# Substitutions in a minibinder against a bacterial luciferase domain-containing protein

The target is a luciferase domain-containing protein from Bacteria.

Target sequence: MKGDERTPESSGHFQTSKKEINGMWSMNNPKKLEDGVSTWPHISVHSHRFGGREFLFDKAEVGHVHTGGIVDIPFPRAVRDALLVEGLAEEHHWVPNSGWITFRMRGEKDLTHALWLLRLSYLRYALKTANAPQKLFAEESEQLHLSPQFKSLLEPFVPKTANHVVAEPLSV

Starting binder sequence: MSDKDLERPLSDMTLEDLAKSYKKMQKDFKETKELLKADGKHAKEYINMMMLIVYYMENFSKEYKKKLKEQQ

Here is the predicted structure of the unmutated complex.
Amino acid sequence: MKGDERTPESSGHFQTSKKEINGMWSMNNPKKLEDGVSTWPHISVHSHRFGGREFLFDKAEVGHVHTGGIVDIPFPRAVRDALLVEGLAEEHHWVPNSGWITFRMRGEKDLTHALWLLRLSYLRYALKTANAPQKLFAEESEQLHLSPQFKSLLEPFVPKTANHVVAEPLSV
Amino acid sequence: MSDKDLERPLSDMTLEDLAKSYKKMQKDFKETKELLKADGKHAKEYINMMMLIVYYMENFSKEYKKKLKEQQ
């Protein structure tokens, strides 16, 4: 006989996020996000206006985070629209219908999701330079738990042959 | 979002949408100002957010005025 009392508010459901933030800003998550993203191959971190941090894959922007925990990420329109329809991201907090999504980190659960979104953006750049892009795509799709819809949306970024594409040299 | 990334989305917004977003920015600015007063420990972060909100408010105000003239 087992009484599973799983109705209590367990971790990640809301409590700390709502109480600490009061629906406004997260002051601790931007650094945690930066620390995570900065470990990814080809990533460099740069200043973004008003104390923000910007993440580049080589020379292409993966996304940026503002000091209040607003994460802005550029995606191709089809991917952006799918993220919005599926409720996986928000329109830019102040600029609807932009080519960007926004995700507002409020609690620690939101950090994990922000990393997922940034990894998705990262992947479309990483596929272009990978030695085995089809293998990379298969592995990352599994790790990210991509639906068939998102696999189909991202497949155009997989080169048909192994890459020896000479990346555009830095113009210096 | 860069200045160039902002231009096309703003031009696509109606006067009503611009005003709606501006009101939200005004609310966010006021709330951030109250947090700054209550929590000086994070003053730099709150000031940065307020400056960011003002940046968007200025761009929205410019576009609003531009669209208003185009209707006349």

Every structure and binding outcome here is a computed prediction, and nothing has been measured.

## 1. Positions 1, 21 and 46

This mutant combines M to W at position 1, S to I at position 21 and Y to M at position 46, which our calculations indicate strongly disfavors complex formation relative to the starting design, the initial reference. In the reference, binder M1 lies against target H92, V95 and W100, binder S21 hydrogen-bonds to the backbone of target W94, and binder Y46 covers target W25 and M27. The mutant cannot be placed reliably. Isoleucine cannot supply serine's hydrogen bond, but any of the substitutions could be responsible.

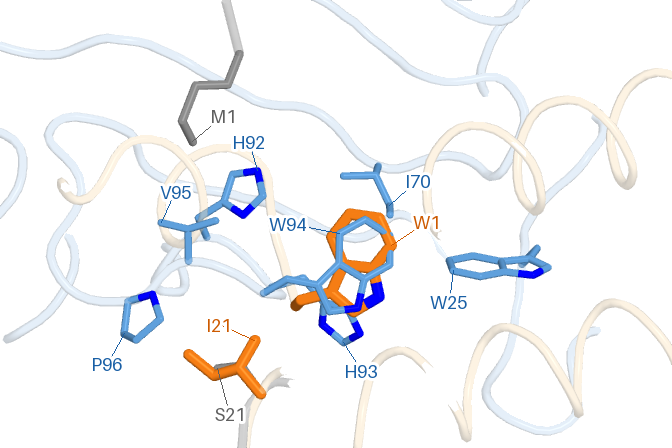
M to W at position 1 and S to I at position 21, overlaid on the reference pose, with old side chains gray, new ones orange and target residues, including H92, W94 and V95, blue. Dashes in these pictures mark polar contacts in a single prediction; some don't hold up in repeat predictions, and the text doesn't count them.

## 2. Position 60

Following F to L at position 60, the binder is predicted to bind less tightly than the reference. Binder F60, in helix 3, rests on target V95, whereas the mutant has no dependable binding geometry. Leucine is also hydrophobic, so the ring's reach or shape may matter here.

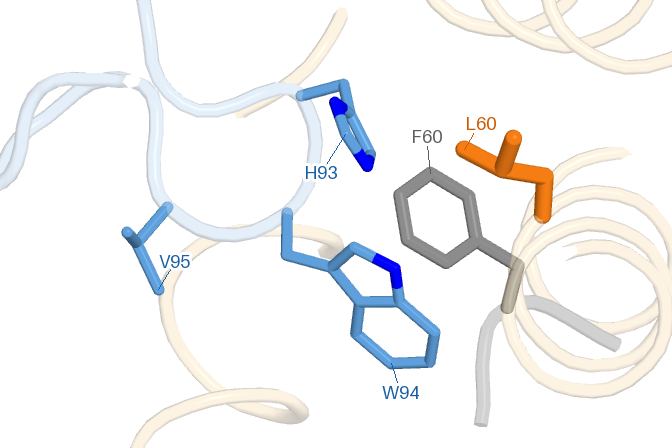
F to L at position 60, with target H93, W94 and V95.

## 3. Position 52

L to K at position 52 likely makes a much looser binder in the model. Binder L52 sits midway along helix 3, among the rings of target F50, H66 and W94. No credible complex emerges with lysine, plausibly because burying a charge among those rings is costly.

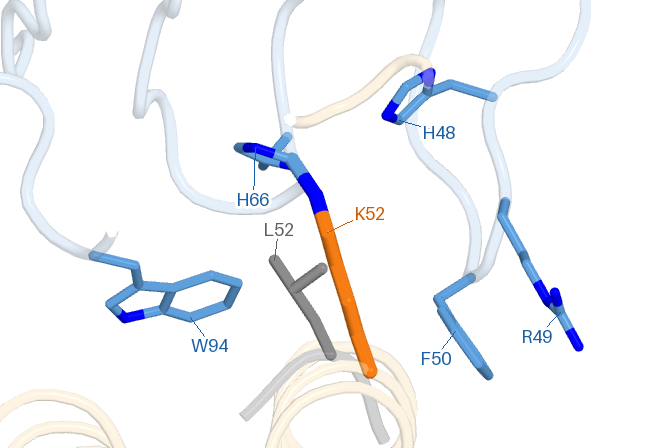
L to K at position 52, with target F50, H66 and W94.

## 4. Position 48

Our calculations indicate that N to F at position 48 favors complex formation. Binder N48, in helix 3, touches only target F50, while phenylalanine also reaches target G51 and T67. The ring probably helps in this sequence by covering more of these loops. This mutant becomes the reference.

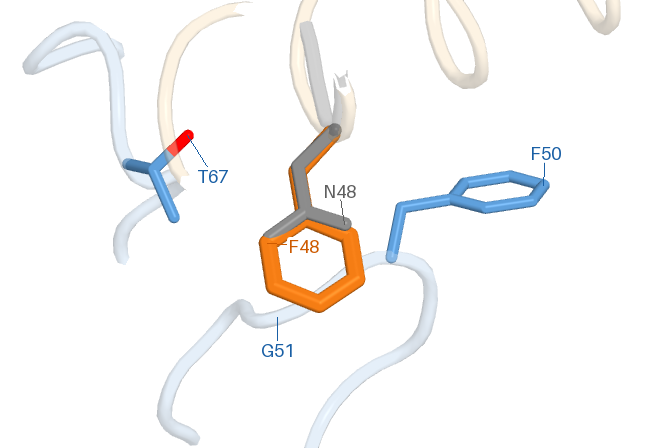
N to F at position 48, with target F50, G51 and T67.

## 5. Position 55

Following Y to D at position 55, the binder is expected to bind far less tightly. Binder Y55, in helix 3, hydrogen-bonds to target R49 and lies against both R49 and F50. Aspartate forms a salt bridge with that arginine and still touches the phenylalanine. The charge pair apparently cannot replace a broad aromatic surface, perhaps because a carboxylate is expensive to strip of water.

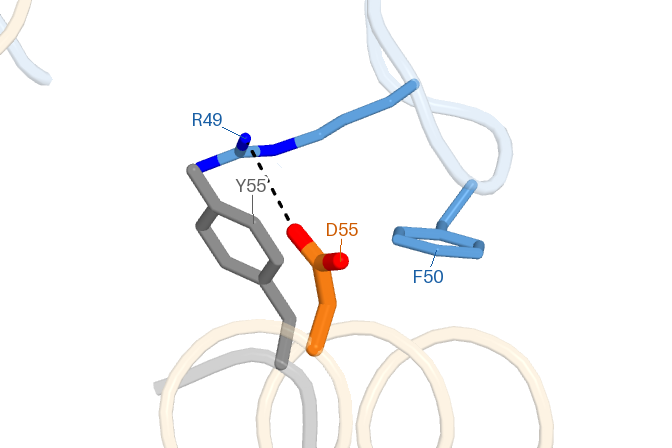
Y to D at position 55, with target R49 and F50.

## 6. Positions 31, 45 and 55

Together, E to I at position 31, E to W at position 45 and Y to H at position 55 make a predicted much looser binder. In the reference, binder E31 touches target M24, and binder E45 meets target M27 and T67, with a backbone hydrogen bond to the latter. The mutant's placement is uncertain, so contacts cannot identify the cause. Tryptophan may crowd the target loops, or histidine may cover target R49 and F50 less well than tyrosine.

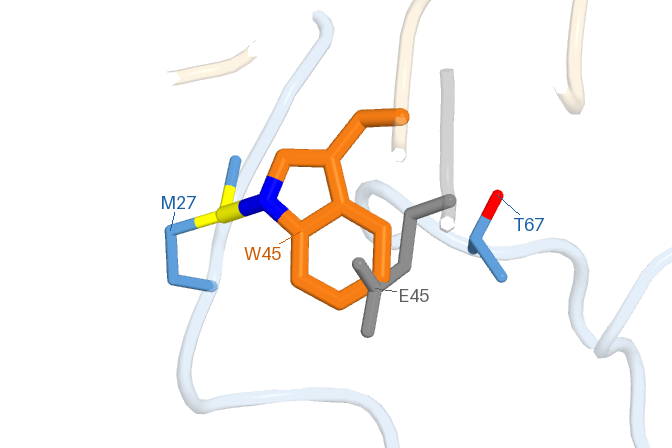
E to W at position 45, with target M27 and T67.

## 7. Positions 8, 24 and 55

Our calculations indicate that R to E at position 8, K to R at position 24 and Y to N at position 55 jointly disfavor complex formation. Binder position 8 loses its hydrogen bond to the backbone of target N97. Position 24 trades one to the backbone of target H93 for packing against H93 and W94. Binder N55 keeps the hydrogen bond to target R49 and the contact with F50, but no longer packs against the arginine. New backbone hydrogen bonds from binder M1 to target R49 and H66 seem insufficient to compensate, although no substitution's effect is isolated.

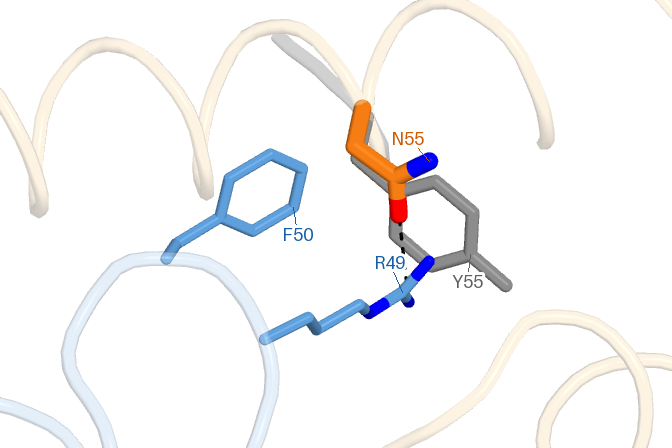
Y to N at position 55, with target R49 and F50.

## 8. Positions 28, 32 and 55

Following D to Y at position 28, T to I at position 32 and Y to L at position 55, the binder is predicted to bind far less tightly. All three original side chains make hydrogen bonds: binder D28 to target H93 and W94, binder T32 to target W25, and binder Y55 to target R49. The mutant finds no convincing position on the target. Replacing these polar partners with more hydrophobic ones may explain this, but their contributions cannot be separated.

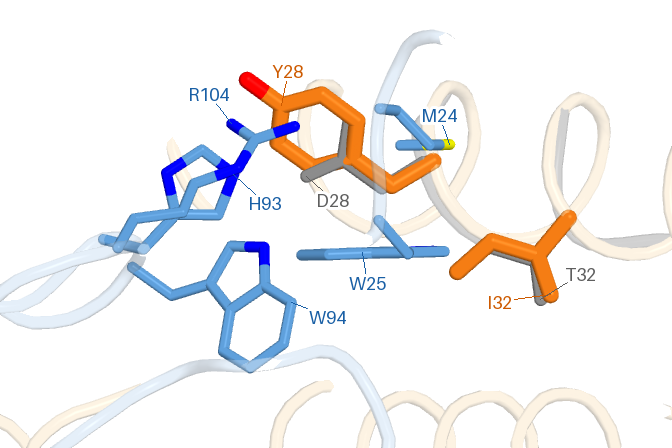
D to Y at position 28 and T to I at position 32, overlaid on the reference pose, with target M24, W25, H93 and W94.

## 9. Position 10

L to A at position 10 likely makes the modelled complex much looser than the reference. Binder L10, in helix 1, only grazes target V95, and alanine makes no lasting contact. Yet the binder shifts: its M1 leaves target H92, V95 and W100, while its L52 picks up target R49. The effect is probably indirect, with leucine helping to position the N-terminus in this particular sequence.

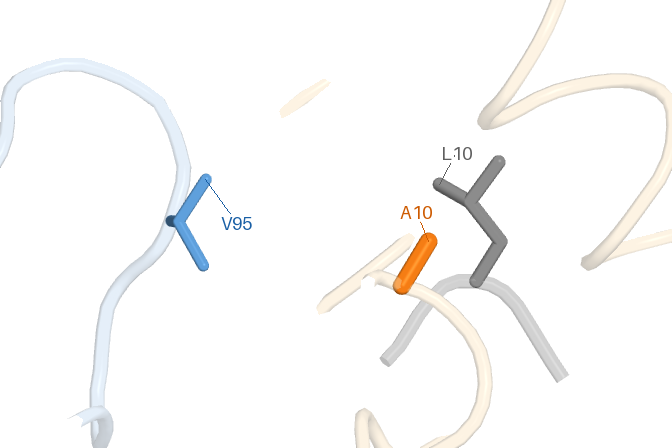
L to A at position 10, with target V95.

## 10. Positions 28, 45 and 56

Our calculations indicate that D to P at position 28, E to R at position 45 and Y to W at position 56 together strongly disfavor complex formation. Binder Y56 fits against target H92, W94 and V95 and hydrogen-bonds to H92. Tryptophan is larger and lacks the hydroxyl, proline may distort helix 2 while removing its aspartate's hydrogen bonds, and arginine reverses a charge beside target M27 and T67. Without a trustworthy model of the complex, each remains a possible cause.

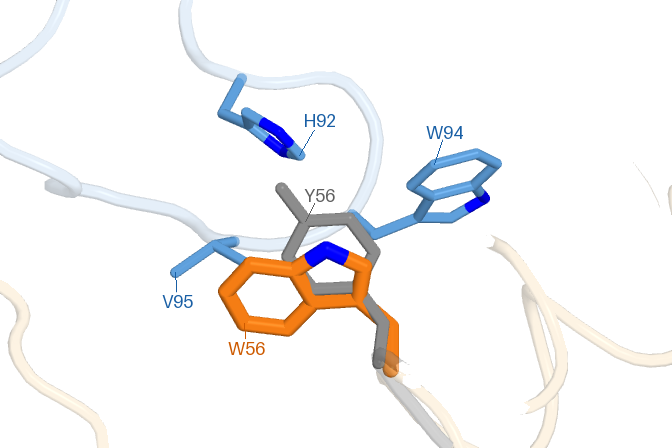
Y to W at position 56, overlaid on the reference pose, with target H92, W94 and V95.

## 11. Position 11

Following S to A at position 11, the binder is expected to bind about as tightly as the reference. Neither side chain consistently touches the target from this spot in helix 1, which fits a neutral result. The substitution is not carried forward.

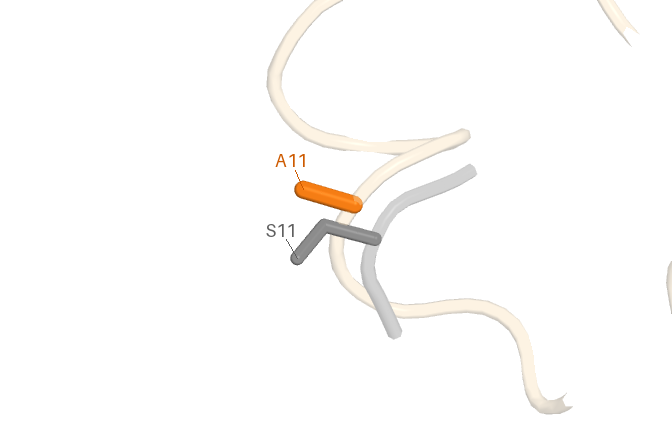
S to A at position 11, with no target residue near enough to show.

## 12. Positions 7, 9 and 48

E to K at position 7, P to L at position 9 and F to N at position 48 together make a predicted tighter binder. Binder position 7 has no stable target contact either way. Binder L9 keeps proline's contact with target V95 but loses S98, and the restored binder N48 touches target F50 and T67 but not G51. Binder M1 exchanges packing against target H92 and V95 for backbone hydrogen bonds to target R49 and E61.

Removing proline may let helix 1 settle differently, but no single substitution can take the credit. The gain comes despite binder K24 nearing the like-charged target R104. This mutant becomes the reference.

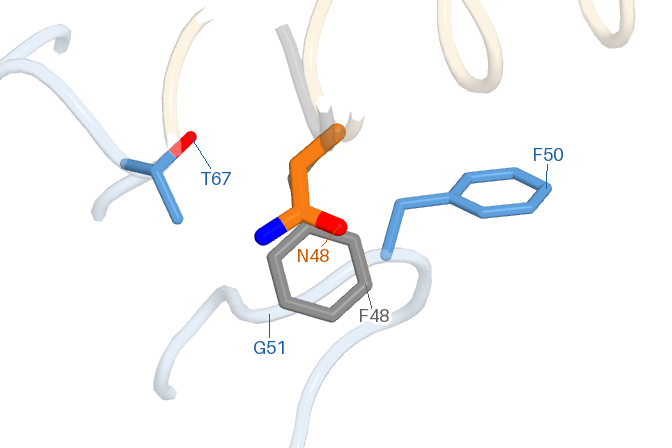
F to N at position 48, with target F50, G51 and T67.

## 13. Position 9

Our calculations indicate that L to Y at position 9 strongly disfavors complex formation. Tyrosine retains the contact with target V95, adds S98 and hydrogen-bonds to the backbone of target G99. Elsewhere, binder M1 returns to target H92 and V95 but loses its bond to E61, and binder L35 leaves target W25. Accommodating the larger ring may cost more than its local contacts repay.

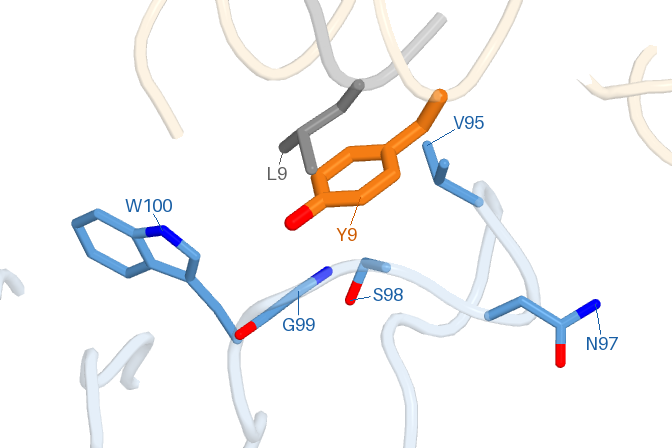
L to Y at position 9, with target V95, S98, G99 and W100.

## 14. Position 52

Following L to N at position 52, the binder is predicted to bind far less tightly. Leucine contacts target R49, F50, H66 and W94, whereas asparagine keeps only R49 and F50, and the binder shifts. Taken with the lysine mutant, this suggests that the site needs a hydrophobic side chain, since even an uncharged polar one of similar size fares poorly.

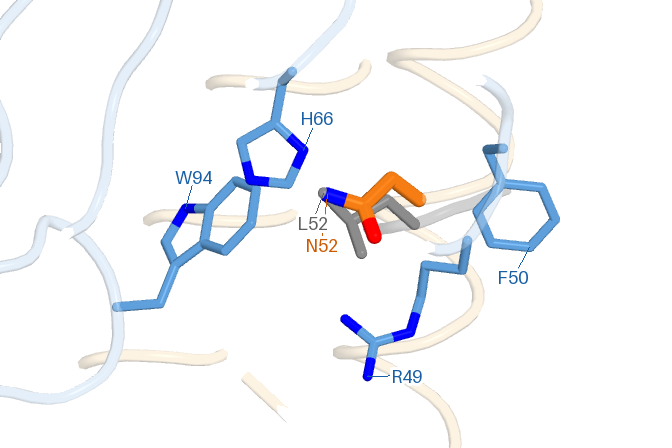
L to N at position 52, with target R49, F50, H66 and W94.

## 15. Position 10

L to A at position 10, made in the current reference, likely gives a tighter binder in the model. The faint contact with target V95 again disappears. This time binder L9 gains target W100 and binder D17 gains target P96, although binder F60 leaves target V95, contacts with target W25 and M27 are lost, and binder D5 nears the like-charged target E61.

These mixed changes do not fully explain the gain. With leucine instead of proline next door, alanine may let helix 1 seat more favorably. This mutant becomes the reference.

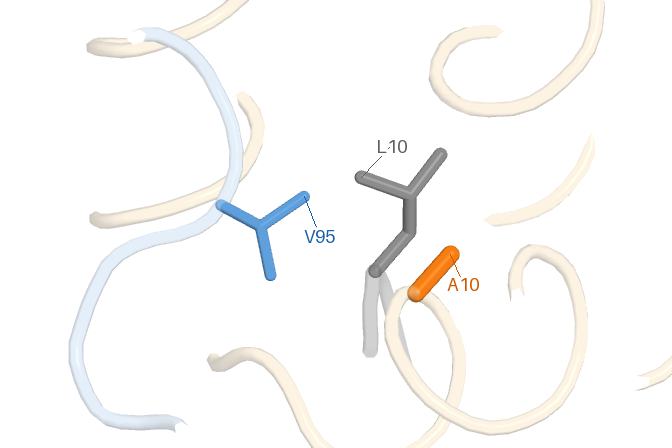
L to A at position 10, with target V95.

## What this target wants

The best design carries E to K at position 7, P to L at position 9 and L to A at position 10. It is predicted to bind far better than the starting design, with a confidently modelled interface.

Final binder sequence: MSDKDLKRLASDMTLEDLAKSYKKMQKDFKETKELLKADGKHAKEYINMMMLIVYYMENFSKEYKKKLKEQQ

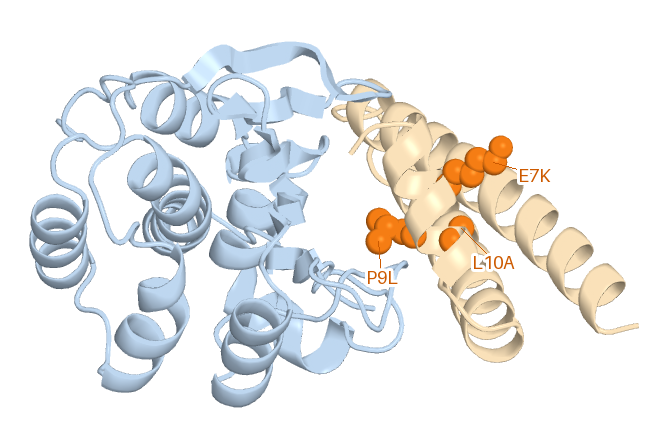
The final complex, with the target pale blue, the binder pale orange and the side chains that differ from the start as orange spheres.

The predictions favor a hydrophobic and aromatic face on helix 3, spanning target F50 and W94. The clearest evidence is for leucine at binder position 52, where lysine and asparagine are both very costly. Tyrosine is favored at position 55, against target R49 and F50, although only aspartate is tested there alone. Binder M25, M49, I53 and Y56 surround target W94, while binder S21, K24 and D28 hydrogen-bond to the target's H93 and W94 segment. These look worth keeping, on the weaker evidence of contacts and combined substitutions.

Binder position 48 accepts phenylalanine or asparagine, and phenylalanine is preferred to leucine at position 60 in the starting sequence. Near target V95 and W100, the predictions favor binder L9 with A10 and disfavor tyrosine at position 9. Helix 1 substitutions are best judged together, because alanine at position 10 has opposite effects in different backgrounds. Avoid choosing a substitution solely for an added salt bridge or hydrogen bond, since each accompanies a large predicted loss here.